The target is a thioredoxin family protein from Pseudodesulfovibrio.

Target sequence: MVKNIDPGMFDLELRTQDRPMLVAFLKRNDRYRMQEQALDDVARRYSGRVRCFLFDADFLEAAMKRFMVRGTPTFLLFEQGRETGRIIGETDSDGLDELLHSVLRSEPPAA

Starting nanobody, numbered sequentially along its chain: QVQLVESGGGSVQAGGSLRLSCVASGDTFKIVAMGWFRQAPGKEREGVAALLTGGSPTYYADSVKGRFTVSLDNAKNTVYLQMNSLKPEDTALYYCAAHSSKIVFRLRPKFFKYWGQGTQVTVSA

The predicted pose of the binder on its target:
Amino acid sequence: MVKNIDPGMFDLELRTQDRPMLVAFLKRNDRYRMQEQALDDVARRYSGRVRCFLFDADFLEAAMKRFMVRGTPTFLLFEQGRETGRIIGETDSDGLDELLHSVLRSEPPAA
Amino acid sequence: QVQLVESGGGSVQAGGSLRLSCVASGDTFKIVAMGWFRQAPGKEREGVAALLTGGSPTYYADSVKGRFTVSLDNAKNTVYLQMNSLKPEDTALYYCAAHSSKIVFRLRPKFFKYWGQGTQVTVSA
């Protein structure tokens, strides 16, 4: 299960970790479960390599203003303490995978 | 179809400034990001700067952060690159690029579908 993250936890995670962080901004609507499931799928696939979170619904509107998110769903990618990418609009696990695969050094070093 | 036309390239001495422009035309409503890439002779094309057309944060390569500024005029579908404090290593062919998919933005060539022909920037020592 993807954990919820609030503003305080977000700032802490951003400062203290060297792995990429993917944060989803979702509103509870007819399509919420499909988007949440896609996020869960990539969270499992990238376990240990990418941290995946769902922004806490109670803080969603303020967070959207903070990060210049104009609509939901939106997925933000952070590396080294800054935003390096985003997906705007509905996606699936393949779309999320395409984004996440591209920010890793393709593969962990084999040798 | 989207067409991109760059302008504003040229020759300048180190420490100088240039401003690049790129006008998008055609199906511009599909464009969700615009940005700049560059390629020096014998090197891979690399991302320089980009932004989302919806008024999002800007993205910069580390090598240009603090010296270059990307901006957008949505009414004219035009992205600009203000280049200050230019260095000889900034010499390259600069390309405008646009991204039109729901998957938005990494500052990497493979995410951008549409490309201009490029405008040369030459910085002499």

Every structure and binding outcome here is a computed prediction, and nothing has been measured.

Could Tyr59Phe/Ile103Phe/Phe105Arg give the binder a tighter predicted hold on the target? No, a looser hold. These replacements remove a hydroxyl in CDR2 and add a ring and a positive charge in CDR3. Neither this variant nor the starting design docks convincingly, so contacts cannot explain the decline. The start remains the template, meaning the best design so far, on which each step is built.

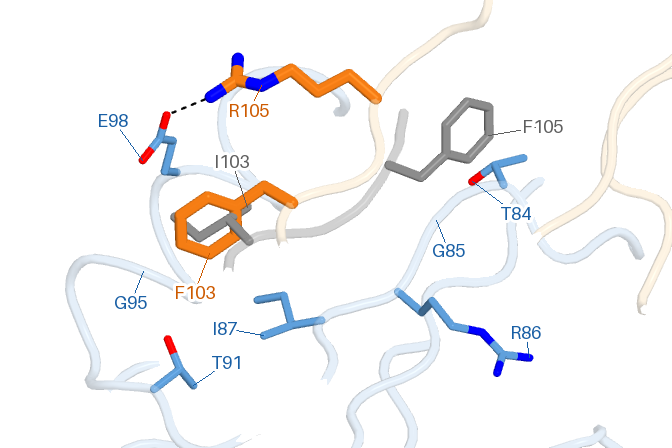
Ile103Phe/Phe105Arg near target Thr84 to Ile87, with old side chains gray, new ones orange and target residues blue. Here and below, any dashes link polar atoms that lie close in one sampled model; the discussion ignores those that don't recur across predictions.

By the best estimate, does Tyr59Arg strengthen, weaken or preserve binding? It weakens it. A flexible, positive side chain takes the place of an aromatic ring in CDR2, but the binder's placement stays too uncertain to suggest a cause.

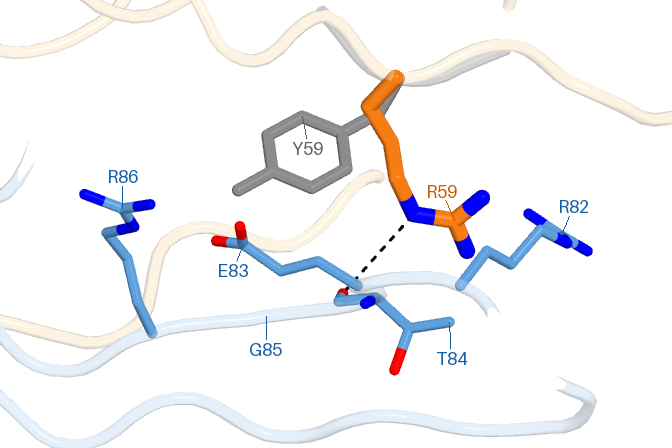
Tyr59Arg with target Arg82, Glu83 and Arg86.

Is the Tyr59His/Ile103Val/Val104Leu variant predicted to improve on the template? No, it is a setback. The ring at binder position 59 becomes smaller, and neighbouring hydrophobic residues in CDR3 change size. There is still no dependable interface to interpret.

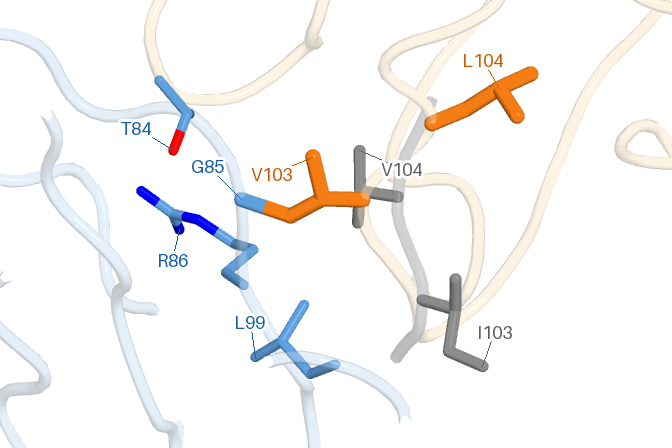
Ile103Val/Val104Leu with target Thr84, Arg86 and Leu99, the old binder overlaid on the new pose.

Could Phe105Met tighten the modelled hold? No, the hold stays similar. This CDR3 position becomes more flexible while remaining hydrophobic, and the docking is as unresolved as before. The template keeps phenylalanine.

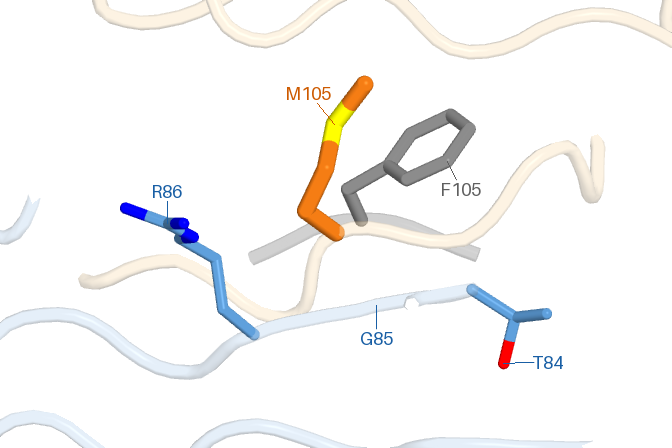
Phe105Met with target Thr84, Gly85 and Arg86.

Is Leu52Tyr expected to strengthen, weaken or preserve binding? It weakens it, by this estimate. Tyrosine brings more bulk and a hydroxyl to CDR2, but without a credible pose no particular contact can be blamed.

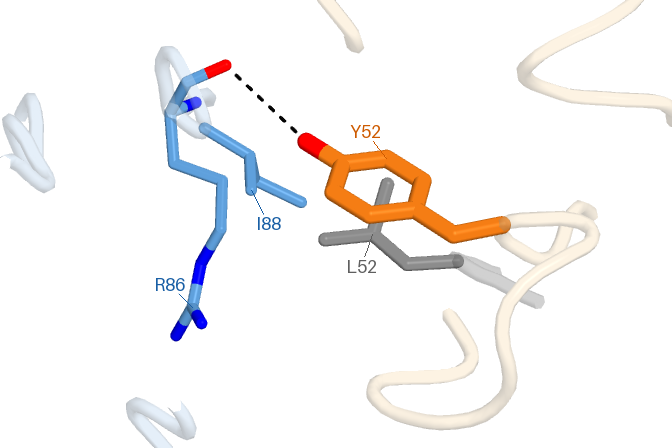
Leu52Tyr with target Arg86 and Ile88.

Is Gly55Glu/Arg106His predicted to be an improvement? Yes, a large one, and it becomes the template. The binder now settles into a defined position. In CDR2, Glu55 rests against Arg70 in a target loop, where its negative charge suits the positive neighbour. In CDR3, His106 lies along the target strand at Glu83, Thr84 and Gly85, hydrogen-bonding to Glu83 and pairing its backbone with that of Thr84.

Such backbone pairing is how one strand joins another in a sheet. A compact histidine may fit here more easily than a long arginine, although the two replacements arrive together and neither can take sole credit.

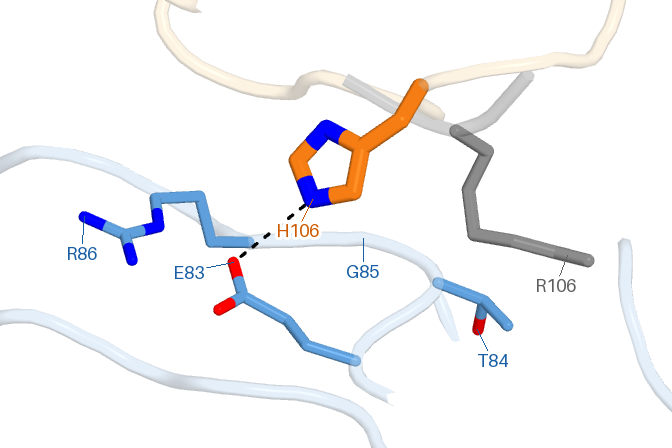
Arg106His with target Glu83 to Arg86, the old binder overlaid on the new pose.

Could Tyr59Gly give a tighter computed hold? No, a much looser one. The binder's Tyr59 both leans on target Glu83 and hydrogen-bonds to it, whereas glycine keeps no lasting contact. This single replacement suggests that the ring and its hydroxyl form an important anchor, though glycine's flexibility may add to the cost.

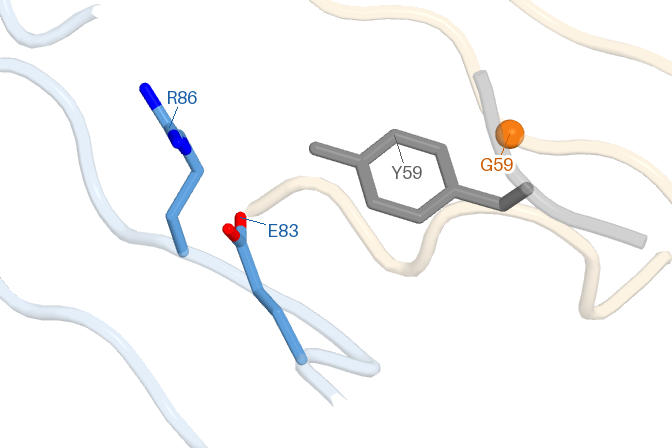
Tyr59Gly with target Glu83 and Arg86.

What does the estimate say of Leu52Asp/Ser56Arg: stronger, weaker or preserved binding? Far weaker. In the template's CDR2, Leu52 sits against target Arg86, and Ser56 only grazes target Met68. The variant no longer docks reliably. Aspartate might seem a natural partner for arginine, but it gives up leucine's nonpolar surface, and the new Arg56 could crowd the target loop. Either replacement may be responsible.

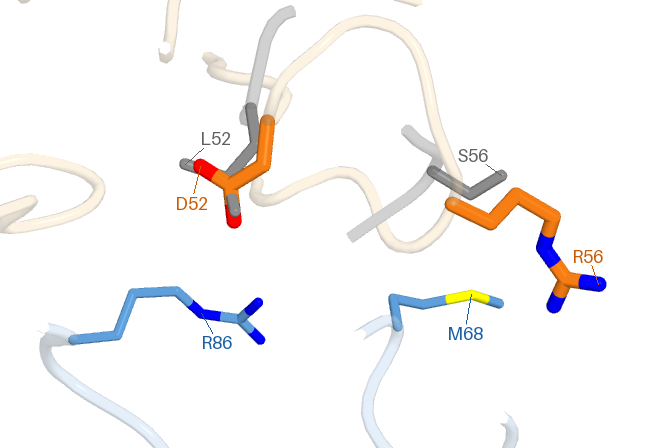
Leu52Asp/Ser56Arg with target Met68 and Arg86.

Does Lys102Tyr improve on the template in the prediction? No, it falls behind. The binder's Lys102, in CDR3, touches target Ile87 and Ile88, pairs backbones with Ile88, and hydrogen-bonds to the backbone of Glu90. Tyrosine retains only the backbone pairing. Its rigid ring seems poorly shaped to offer a hydrogen bond where the target strand turns into a loop.

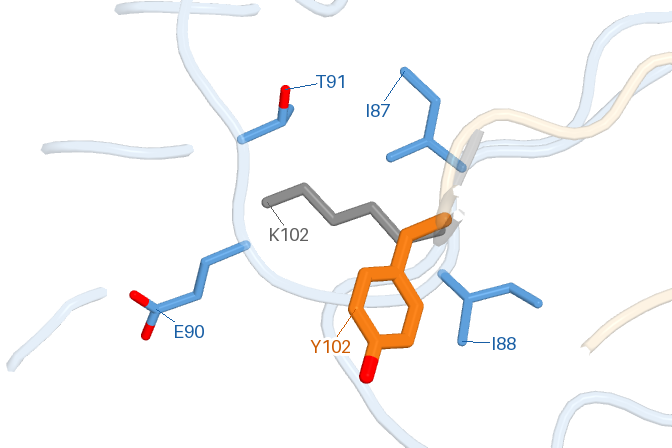
Lys102Tyr with target Ile87, Ile88 and Glu90.

Could Leu52Thr/Val104Lys/Arg108Gly tighten the predicted hold? No, it loosens it greatly, and the pose becomes uncertain. In the template, binder Leu52 contacts target Arg86, and binder Val104 pairs backbones with that same residue. Binder Arg108 forms a salt bridge with target Glu79 and reaches the target helix, bonding to the Ser102 backbone and touching Val103.

Threonine offers less nonpolar surface, lysine may bring a positive charge near Arg86, and glycine has no side chain to reach the helix. Their separate costs are unknown.

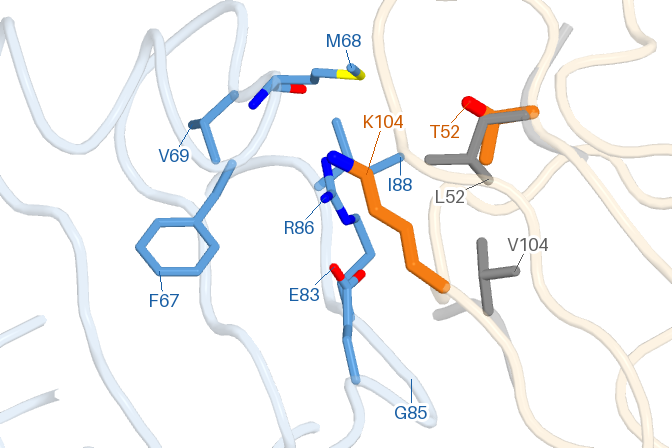
Val104Lys/Leu52Thr with target Met68, Arg86 and Ile88, the variant overlaid on the earlier design's pose.

Is binding expected to be strengthened, weakened or preserved by His106Ile/Arg108Asp? Weakened, by this estimate. Ile106 still lies along target Glu83 to Gly85 and keeps the backbone pairing with Thr84, but its side chain cannot hydrogen-bond to Glu83. Asp108 loses arginine's contacts with the target and could be repelled by its Glu79. Both CDR3 replacements remove polar links to an acidic patch, which plausibly explains the decline.

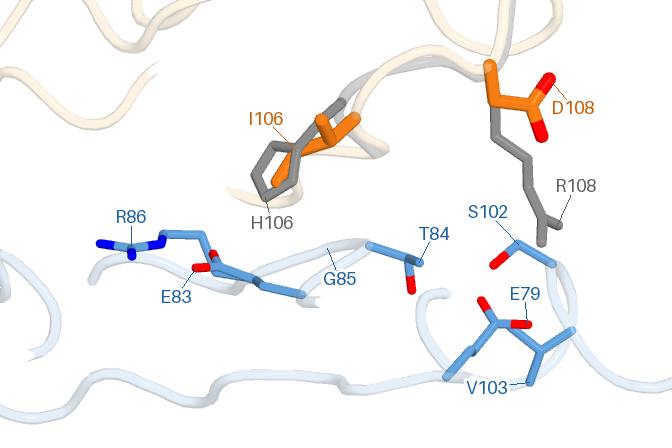
His106Ile/Arg108Asp with target Glu79, Glu83, Thr84 and Ser102.

Is the Phe105His variant a predicted improvement on the template? Yes, by a wide margin, and it is carried forward. The binder's Phe105 lies against target Leu77 on a strand and Leu99, Ser102 and Val103 on the helix. Histidine keeps the Leu99 contact, gives up the others and adds a hydrogen bond to the backbone of target Glu98. Next door, binder His106 now also touches target Arg86.

The gain belongs to this replacement alone. A smaller, polar ring may let CDR3 seat better between strand and helix, even though it touches less hydrophobic surface.

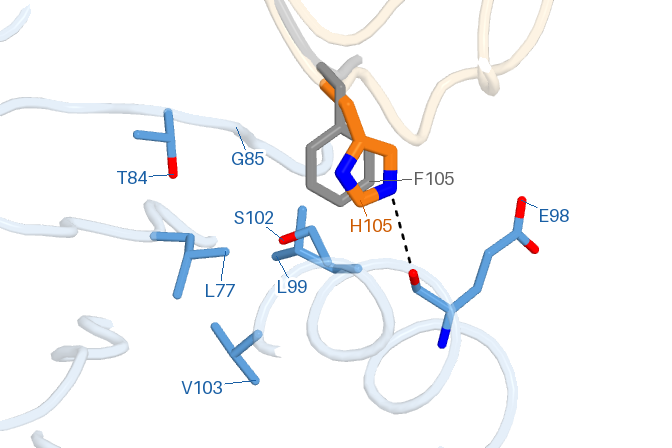
Phe105His with target Leu77, Glu98, Leu99, Ser102 and Val103.

Could Ser56Asp/Tyr59Thr give the binder a firmer modelled grip? No, a far weaker one, with no trustworthy pose. Binder Ser56 merely brushes target Met68, while Tyr59 provides both packing and a hydrogen bond at target Glu83. Threonine has a hydroxyl but is probably too short to do the same job. That agrees with the glycine result at this position, although the new charge on Asp56 may contribute.

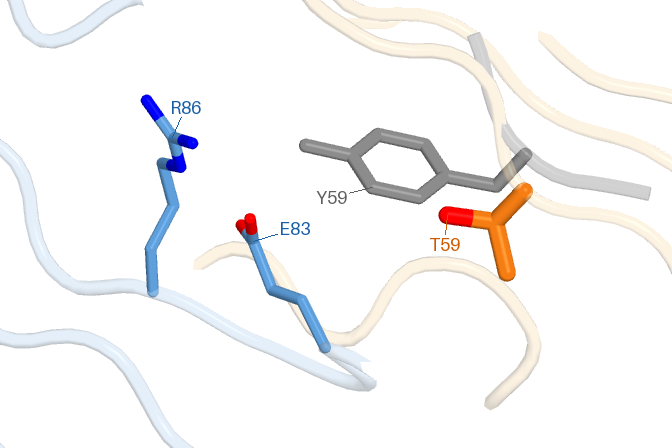
Tyr59Thr with target Glu83 and Arg86.

By this estimate, does Pro57Ala/His99Thr/Lys102Asn strengthen, weaken or preserve binding? It strengthens it, and the variant becomes the template. In CDR2, Ala57 touches target Met68 as proline did. In CDR3, position 99 makes no persistent contact with either side chain. Binder Asn102 gives up lysine's contact with target Ile87, but keeps the backbone pairing with Ile88 and the bond to the Glu90 backbone, and adds a further hydrogen bond to the Ile88 backbone.

Elsewhere, binder Glu55 now touches target Met68, and binder His105 hydrogen-bonds to target Glu79 and the Thr84 backbone. Asparagine's short amide appears well suited to exposed backbone, but this step cannot separate its effect from those of the other replacements.

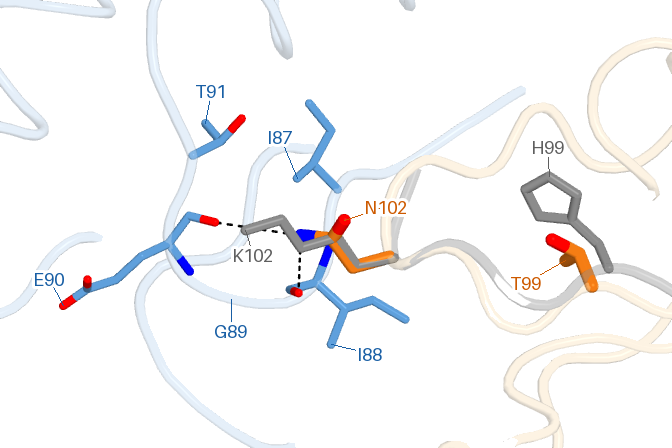
Lys102Asn/His99Thr with target Ile87 to Glu90.

Is Thr53Pro predicted to improve on the template? No, the two are roughly equal. Neither residue at this CDR2 position holds a contact with the target. Nearby, binder Glu55 leaves target Met68 and gains a salt bridge with Arg86, a bond to the Arg70 backbone and a contact with Ile88. These attractive-looking additions bring no clear net benefit, so threonine stays.

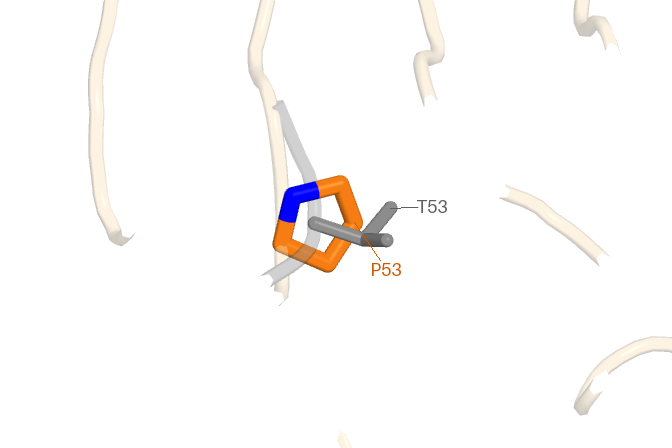
Thr53Pro, with no target residue close enough to be drawn.

Could Ser56Ala tighten the computed hold? No, the hold stays similar. Serine and alanine alike only skim target Met68, so the hydroxyl at this CDR2 position seems to matter little. The template is unchanged.

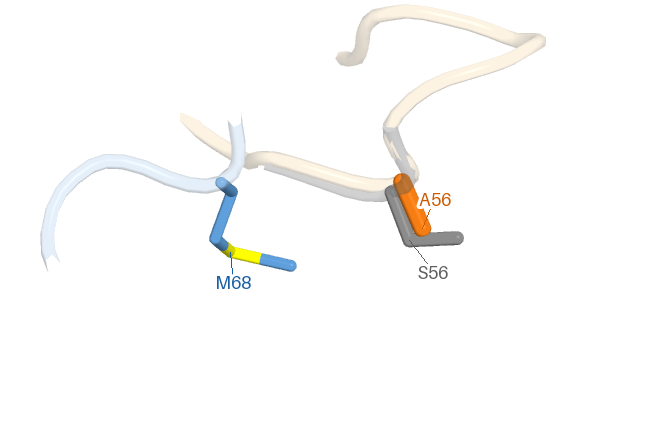
Ser56Ala with target Met68.

The best design overall carries Gly55Glu/Pro57Ala/His99Thr/Lys102Asn/Phe105His/Arg106His. It is predicted to bind far better than the start, and its interface is modelled with confidence.

Final sequence: QVQLVESGGGSVQAGGSLRLSCVASGDTFKIVAMGWFRQAPGKEREGVAALLTGESATYYADSVKGRFTVSLDNAKNTVYLQMNSLKPEDTALYYCAATSSNIVHHLRPKFFKYWGQGTQVTVSA

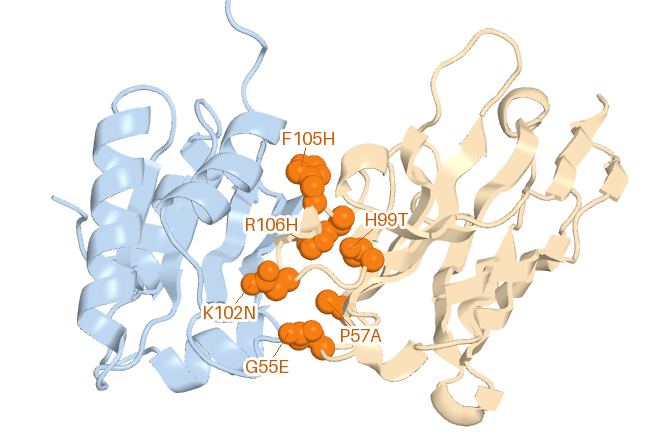
The whole final complex, with the target pale blue, the binder pale orange and side chains that differ from the start as orange spheres.

The predictions favor a CDR3 that runs along the target strand, with the backbones of binder Asn102, Val104 and His106 paired to target Ile88, Arg86 and Thr84. They favor compact hydrogen-bonding side chains along this stretch: asparagine at 102 for the backbone of target Ile88 and Glu90, and histidines at 105 and 106 for target Glu79 and Glu83. Hydrophobic Ile103 and Phe111 of the binder cover the target helix around Leu99, while binder Arg108 reaches the backbone of target Ser102.

In CDR2, they favor a long, hydrogen-bonding aromatic at 59 against target Glu83, leucine at 52 against Arg86, and glutamate at 55 beside Met68 and Arg70. The binder's Gly54 backbone also bonds to target Arg70, and its framework Asp62 forms a salt bridge with target Arg82, although binder Lys65 places a like charge nearby. Binder positions 53 and 56 tolerate the small changes tried singly.

The predictions argue against shortening Tyr59, placing tyrosine at 102 or returning to phenylalanine at 105. Designs that replace Leu52 or Arg108 also fare worse, though the evidence for Arg108 comes only from combined replacements.